# Mutating an antibody Fv against the glycine cleavage system H protein

The target is the glycine cleavage system H protein of *Rhizobium etli*.

Target sequence: MLKFTAEHEWLELDGDVATVGITTYAVEQLGDLVFVELPEVGKSFSKNDDAATVESVKAASEVYCPLDGEITAVNDAIVADPSLINSDPQGAGWFFKLKLKNRADADGLLDEAAYKELIA

Starting Fv, numbered sequentially along each chain: VH: QVQLQESGPGLVKPSETLSLTCTVSGGSVSSDSWSWIRQPPGKGLEWIGYIFRGRITNYNPSLKSRVTISVDTAKNQFSLNLNSVTAADTAVYYCARLGLFYDRKRGGGWAMDVWGQGTPVTVSS VL: DIVMTQSPLSLPVTPGEPASMSCRSSQSALLVFGIILLDWYLQKPGQSPQLLIYLASNRYSGVSDRFSGSGSGTNFTLKISRVEAEDVGVYYCMQDHDDTYTFGPGTKVDIK

Computed backbone of the complex, before any changes:
């Protein structure tokens, strides 16, 4: 199940674990990415805490934690090669996996139609 | 705290290569981004180029064919080479750090927050 | 291609009075997420430049709250609410466009 935030994060839900990244729209706005900093596995975050950073040569953006939870995995491939985010932002360009504190919190996030309307 | 110091020859002959080094203290040359800037006598500032996180270079289009910026991680330095100099290249040369700054919104950008003292270079026979 | 202009080029000031200067760019400095890639630098006599304002309106650490930056797009203003003798120097705006930096020509601030 695919959900979105107004802060341009996407979530792919599998039970109470969410895979999180930044949307194609956000990537297009930032341009070619050259640096990524990811959170530590095991760290807990609240919704809208700063969880990661991405940088291009012209700008940087924070990636917010979209819901309360604990980091269970990070994508080392995008640290080694940030351009994977440009080529496949909502697939191989994932950032981290989040064990949700309360799965029902995801029901309040945007579906794809609502997100497309937000960025129109 | 990051500190920067330029070094190199103060006099360079026309047609030769100007080589300058910036020594970085209190930080890592490979983890930050770095810029060279110059100022001809009595004139304004002119950006020469930067090296982003020790890897990616961009240069002023007017100088691009003659300029190379590089890092030496073992010495914690970054360097400027300017080929085929003329009297027009006479200036004070500055090195600077590109620091990352965020505003109140989610976005951030780069600004030159730490500068060296500058080193004067004269191109003359 | 980018042309940066600053006005006035020379700004005589009286201590205690306000001062204002402008920067204009031929290309918008506005980037995504409301990021404005325009900075202001001050070069005091005999010194290296120092960062004053970043991202159009943000004071760098240690910069007096007498300084304020504003503007968006192509027109930017730097104001000093009450000029002091230590404010003498040349004020440069700088824009990042197409991954290159361009400085304006500077506004020289001097005491009358």
């Amino acid at each position: 199940m695919l959900k979105f935030t107004a802060e341009h994060e996407w979530l792919e839900l599998d039970g109470d674990v969410a895979t999180v990244g930044i949307t194609t729209y956000a990537v297009e706005q930032l341009g070619d990415l050259v640096f990524v900093e990811l959170p530590e596995v095991g760290k807990s975050f609240s919704k809208n805490d700063d969880a990661a950073t991405v940088e291009s040569v012209k700008a940087a953006s924070e990636v917010y934690c979209p819901l309360d939870g604990e980091i269970t995995a990070v994508n080392d491939a995008i640290v080694a090669d940030p351009s994977l985010i440009n080529s496949d932002p909502q697939g191989a360009g994932w950032f981290f996996k989040l064990k949700l504190k309360n799965r029902a919190d995801a029901d309040g996030l945007l579906d794809e139609a609502a997100y497309k309307e937000l960025i129109a | 705290q990051v500190q920067l110091q330029e070094s190199g020859p103060g006099l360079v002959k026309p047609s030769e290569t100007l080589s300058l080094t910036c020594t970085v203290s209190g930080g890592s040359v490979s983890s930050d981004s770095w810029s060279w800037i110059r100022q001809p006598p009595g004139k304004g500032l002119e950006w020469i180029g930067y090296i982003f996180r020790g890897r990616i270079t961009n240069y002023n289009p007017s100088l691009k064919s003659r300029v190379t910026i590089s890092v030496d991680t073992a010495k914690n330095q970054f360097s400027l080479n300017l080929n085929s100099v003329t009297a027009a290249d006479t200036a004070v040369y500055y090195c600077a750090r590109l620091g990352l700054f965020y505003d109140r919104k989610r976005g951030g950008g780069w600004a030159m927050d730490v500068w060296g003292q500058g080193t004067p270079v004269t191109v003359s026979s | 291609d980018i042309v940066m202009t600053q006005s006035p080029l020379s700004l005589p000031v009286t201590p205690g009075e306000p001062a204002s200067m402008s920067c204009r760019s031929s290309q918008s400095a506005l980037l995504v997420f409301g990021i404005i890639l325009l900075d202001w630098y001050l070069q005091k006599p005999g010194q290296s430049p120092q960062l004053l304002i970043y991202l159009a309106s943000n004071r760098y650490s240690g910069v007096s709250d007498r300084f304020s930056g504003s503007g968006s797009g192509t027109n930017f203003t730097l104001k000093i609410s009450r000029v002091e003798a230590e404010d003498v120097g040349v004020y440069y705006c700088m824009q990042d466009h197409d991954d290159t930096y361009t400085f304006g020509p500077g506004t020289k601030v001097d005491i009358k």

All structures and effects described here are predictions from a structural model, unverified by experiment.

## VH S33N

In simulations of the complex, the VH S33N variant is predicted to bind more favorably than the starting design. Neither serine nor asparagine at this CDR-H1 position makes a steady target contact. Elsewhere, VH Y50 meets target V57, VH W110 hydrogen-bonds to the backbone of target S56, and VL D99 reaches target K58. The benefit is probably indirect, perhaps through the seating of neighboring loops. This variant becomes the working design.

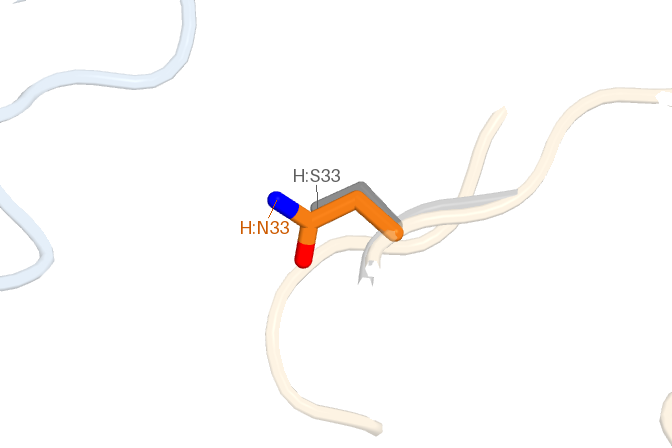
VH S33N, with the old binder laid onto the new pose, the old side chain gray and the new one orange; target residues, blue in these close-ups, are too distant to be drawn here. Each close-up shows one of several predicted models, with close polar atoms joined by dashes; the text counts only contacts that most of the models share.

## VH F52Y + VH W110N

Incorporating VH F52Y + VH W110N is predicted to reduce affinity. In CDR-H2, Y52 keeps the contact with target V57, adds V34, and hydrogen-bonds to E55 and the S56 backbone. In CDR-H3, N110 bonds to the target V57 backbone but gives up the tryptophan's S56 bond and its packing against E55 and K58. The new polar contacts may not repay the lost ring surface, though the two effects cannot be separated. Neither mutation is kept.

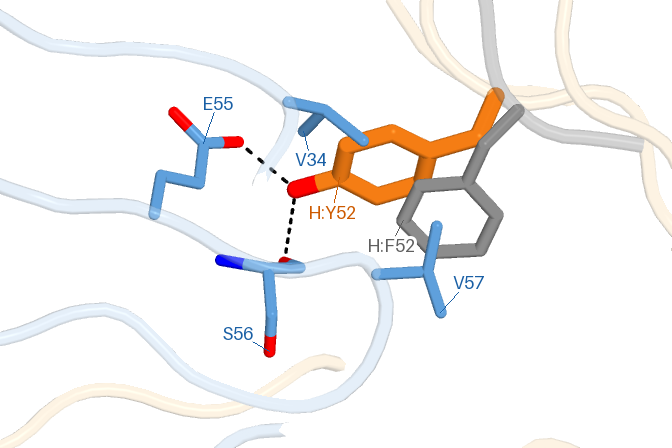
VH F52Y with target V34, E55, S56 and V57.

## VH G108F + VH W110R

The VH G108F + VH W110R variant shows reduced predicted binding, and its pose shifts. G108, in CDR-H3, makes a backbone-to-backbone hydrogen bond with target A60, whereas F108 only grazes K58 and A59. R110 trades the tryptophan's contacts for a salt bridge with target E55 and a backbone bond at V57. Glycine may allow a close main-chain approach that a bulky residue prevents, but either mutation could be responsible. Both are dropped.

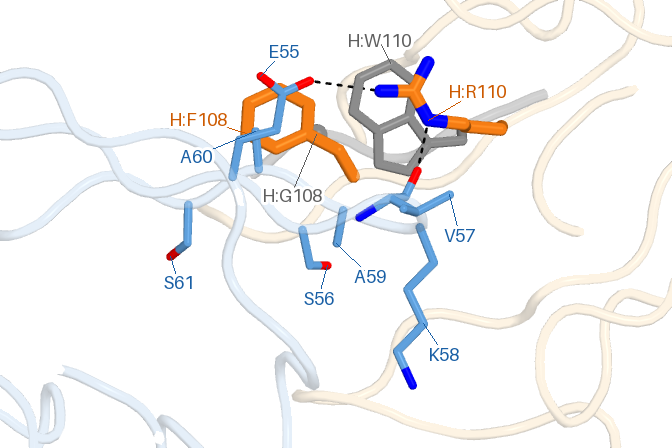
VH G108F + VH W110R with target E55 through S61.

## VL F33W

The VL F33W variant is computed to bind more favorably than the working design. At this CDR-L1 position, phenylalanine lies against target H8, A26, L30 and S61. Tryptophan keeps those contacts, extends to E7 and hydrogen-bonds to its backbone. The indole appears to suit the site by combining a broad ring with an NH donor. VH R106 also gains hydrogen bonds to target S61 and the E62 backbone. The mutation joins the working design.

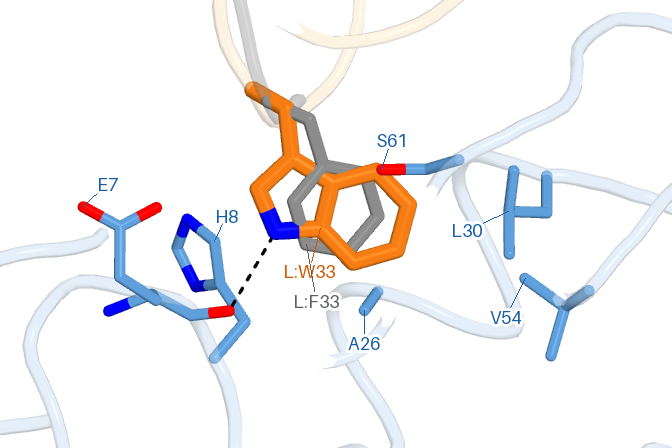
VL F33W with target E7, H8, A26, L30, V54 and S61.

## VH R106W + VL D99E

Incorporating VH R106W + VL D99E is expected to reduce affinity sharply. R106, in CDR-H3, forms a salt bridge with target E7, hydrogen-bonds to S61 and the E62 backbone, and rests against Y64. W106 has no steady contact. In CDR-L3, E99 still touches target V57 and K58 and avoids the aspartate's like-charge approach to D32, but loses the K58 salt bridge. The lost charge pairs could both contribute, and the two mutations are discarded.

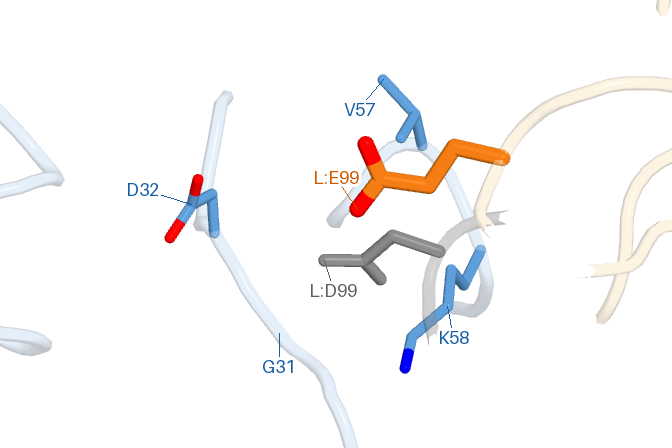
VL D99E with target G31, D32, V57 and K58.

## VH F52Y + VL W33Y

The VH F52Y + VL W33Y variant shows weaker predicted binding. Y52 again adds target V34 and a hydrogen bond to E55. Y33, however, retains only target H8 and L30, and VH R106 loses its polar contacts with E7, S61 and E62. The losses around VL 33 look the likelier cause, although the mutations are not tested separately. The working design stays as it is.

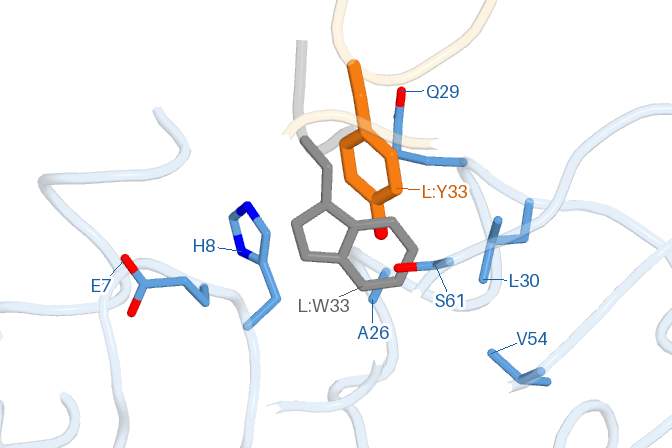
VL W33Y with target E7, H8, A26, Q29, L30, V54 and S61.

## VL D99M + VL Y101I

In simulations, the VL D99M + VL Y101I variant is predicted to bind less favorably than the working design. Methionine removes the like-charge approach to target D32, but also the K58 salt bridge and the V57 contact, leaving only a glancing touch on K58. Nearby in CDR-L3, I101 loses the tyrosine's faint contact with target V57. The salt bridge may be worth more than the repulsion costs, though this pair cannot establish that. Neither mutation is retained.

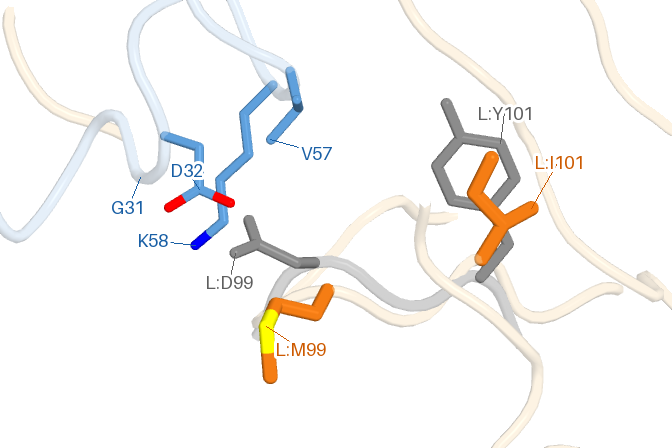
VL D99M + VL Y101I with target G31, D32, V57 and K58.

## VH R106M

Incorporating VH R106M is predicted to lower affinity. Methionine preserves the contact with target Y64 but cannot make arginine's salt bridge to E7 or its hydrogen bonds to S61 and E62. This single mutation suggests that the acidic patch needs the charged, hydrogen-donating guanidinium as well as a long side chain. R106 stays.

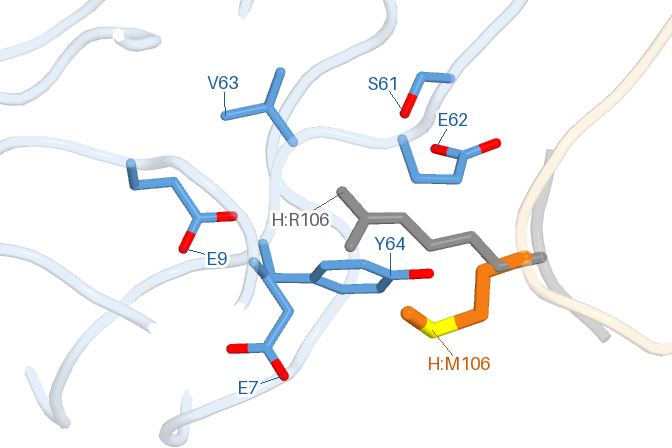
VH R106M with target E7, E9, S61, E62, V63 and Y64.

## VL W33M

The VL W33M variant shows greatly reduced predicted binding. Of the tryptophan's partners, methionine keeps only target A26, and the E7 backbone bond disappears. VH R106 also loses its hold on target E7 and S61. A flexible hydrophobic chain seems a poor substitute for the indole, which may both fill this site and help position the arginine. W33 is retained.

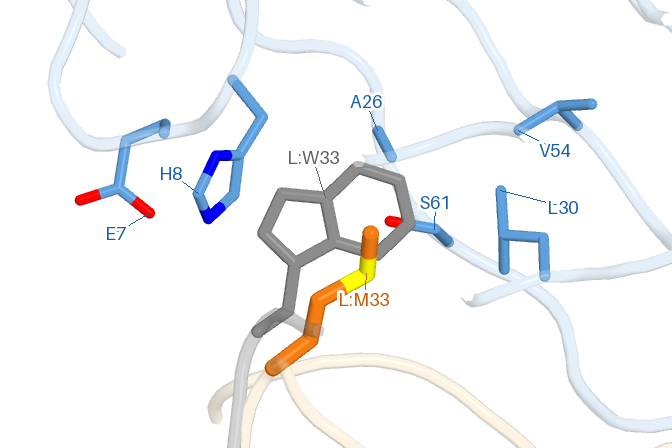
VL W33M with target E7, H8, A26, L30, V54 and S61.

## VL Y101R

In simulations, the VL Y101R variant is predicted to bind about as favorably as the working design. Both side chains merely brush target V57, while VL V32 gains a contact with target Y25 and VL L31 loses one with K58. The position appears peripheral enough to tolerate a charge. With no clear gain, Y101 remains.

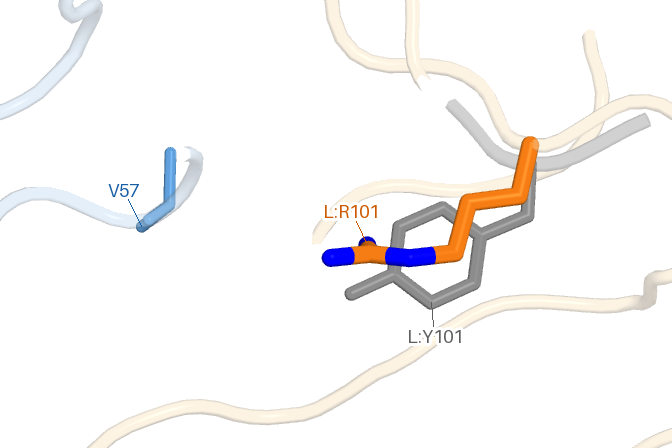
VL Y101R with target V57.

## VH W110Y + VL W33F

Incorporating VH W110Y + VL W33F is expected to weaken binding. Y110 keeps the target S56 backbone bond and K58 contact, and adds V57 and A59. F33 loses target E7 and A26, while VH R106 exchanges its E7, S61 and E62 interactions for a salt bridge with target D50. Since phenylalanine has already fared worse than tryptophan at VL 33, the reversion plausibly explains the decline, leaving the effect of Y110 unresolved. Both are set aside.

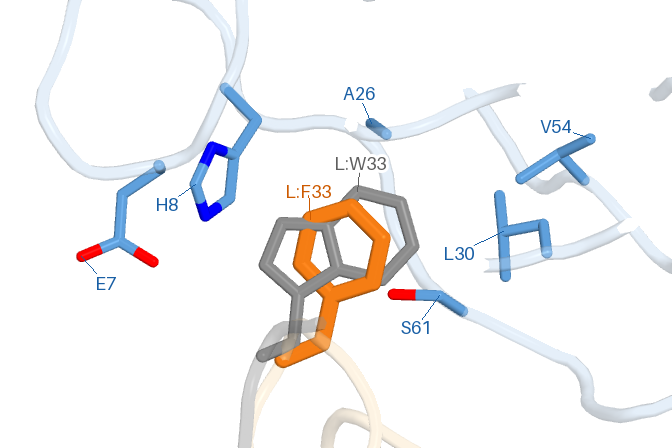
VL W33F with target E7, H8, A26, L30, V54 and S61.

## VH F52L

The VH F52L variant shows much weaker predicted binding. Leucine still touches target V57, so the local contacts do not explain the size of the drop. Elsewhere, VH Y50 loses target V57, and VL V32 loses H8 and A26. The aromatic ring may help set the fit of the wider interface. F52 stays.

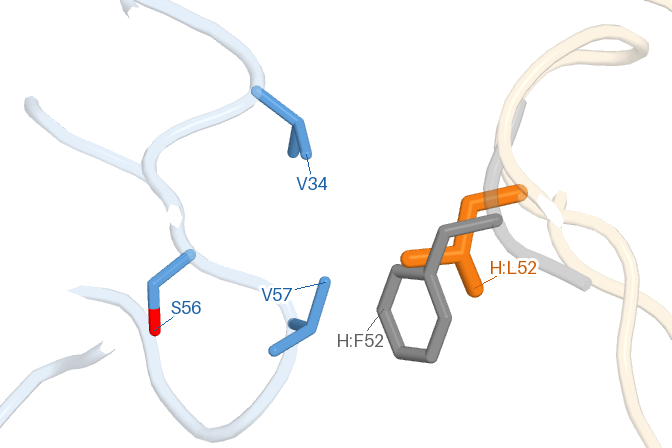
VH F52L with target V34, S56 and V57.

## VH Y102L

The VH Y102L variant is computed to bind less favorably than the working design. This CDR-H3 tyrosine rests against target A60, whereas leucine makes no steady contact. VL V32 also loses target A26 and its backbone hydrogen bond to Q29. Leucine probably lacks the reach to cover A60, and the mutation is dropped.

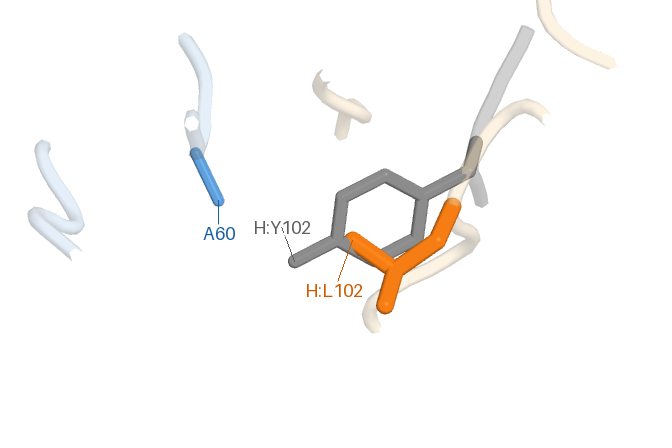
VH Y102L with target A60.

## VL L37Y

Incorporating VL L37Y is predicted to reduce affinity substantially. Both residues contact target K58 from CDR-L1, but with tyrosine, VL V32 loses its hydrogen bond to target Q29 and VL I35 loses A59. The larger ring may displace the surrounding loop, though the contacts only partly account for so large a penalty. L37 is kept.

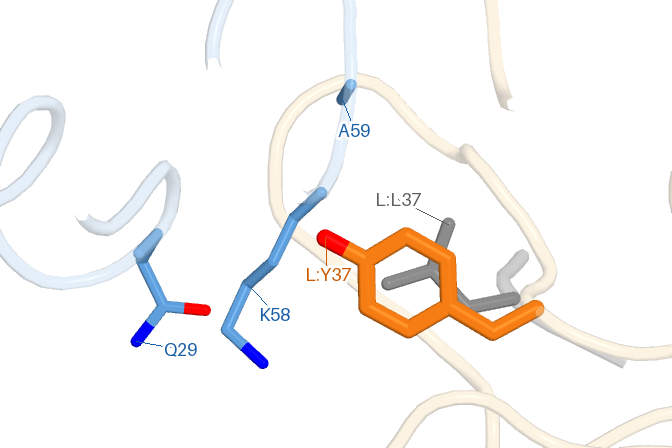
VL L37Y with target Q29, K58 and A59.

## VH R53Y + VH L100M

The VH R53Y + VH L100M variant shows improved predicted binding. In CDR-H2, Y53 replaces the arginine's salt bridge to target E55 with a hydrogen bond and contacts V34 instead of F35. In CDR-H3, M100 keeps target A60 and also reaches E55. VH W110 regains E55 too, and VH G107 makes a backbone hydrogen bond to target E62. VL D99 loses target V57 but no longer sits near D32. Closer packing around E55 may outweigh the lost salt bridge, although neither mutation can be credited alone. Both are carried forward.

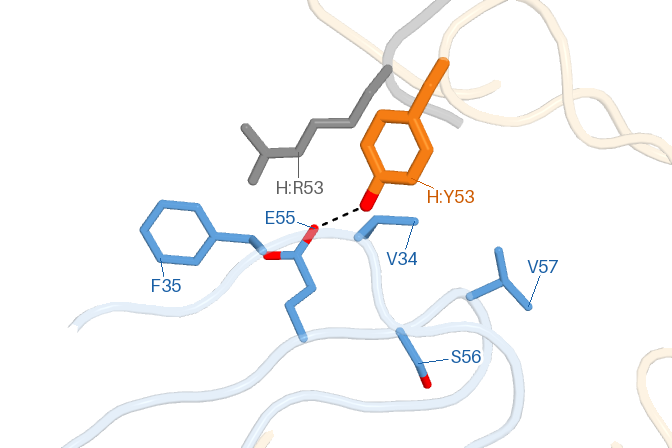
VH R53Y with target V34, F35, E55, S56 and V57.

## The resulting design

The best design overall carries VH S33N + VH R53Y + VH L100M + VL F33W. It is predicted to bind far more favorably than the starting Fv, and its interface is modelled with confidence.

Final sequence: VH: QVQLQESGPGLVKPSETLSLTCTVSGGSVSSDNWSWIRQPPGKGLEWIGYIFYGRITNYNPSLKSRVTISVDTAKNQFSLNLNSVTAADTAVYYCARLGMFYDRKRGGGWAMDVWGQGTPVTVSS VL: DIVMTQSPLSLPVTPGEPASMSCRSSQSALLVWGIILLDWYLQKPGQSPQLLIYLASNRYSGVSDRFSGSGSGTNFTLKISRVEAEDVGVYYCMQDHDDTYTFGPGTKVDIK

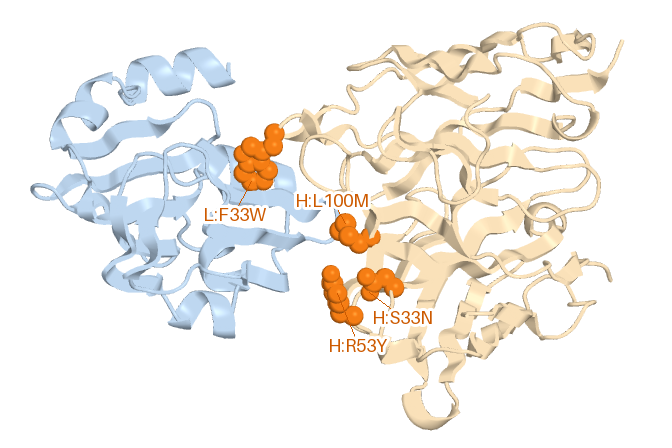
The whole final complex, with the target pale blue, the binder pale orange and the side chains that differ from the start as orange spheres.

## What the predictions favor

Around target E7, A26, L30 and S61, the predictions favor tryptophan at VL 33, supplying a broad ring and a backbone hydrogen bond. Beside it, they favor arginine at VH 106 to engage target E7, S61 and E62. These sites appear coupled, since every replacement of VL W33 also disrupts the arginine's contacts.

Along target E55 to A60, the favored arrangement has VH F52 against V57, VH W110 bonding to the S56 backbone, and VH Y53 with VH M100 around E55. It keeps VH G108 bonded to target A60, and VL L37 and VL D99 against K58. The support for W110, G108, D99, Y53 and M100 comes only from paired mutations. Asparagine at VH 33 is favored without steady target contact, as is tyrosine at VH 102, although its A60 contact is absent from the final model.

The predictions argue against aliphatic replacements at VL 33, VH 52 and VH 102, loss of the charge at VH 106, and a bulky ring at VL 37. VL 101 tolerates arginine, but gains nothing clear from it.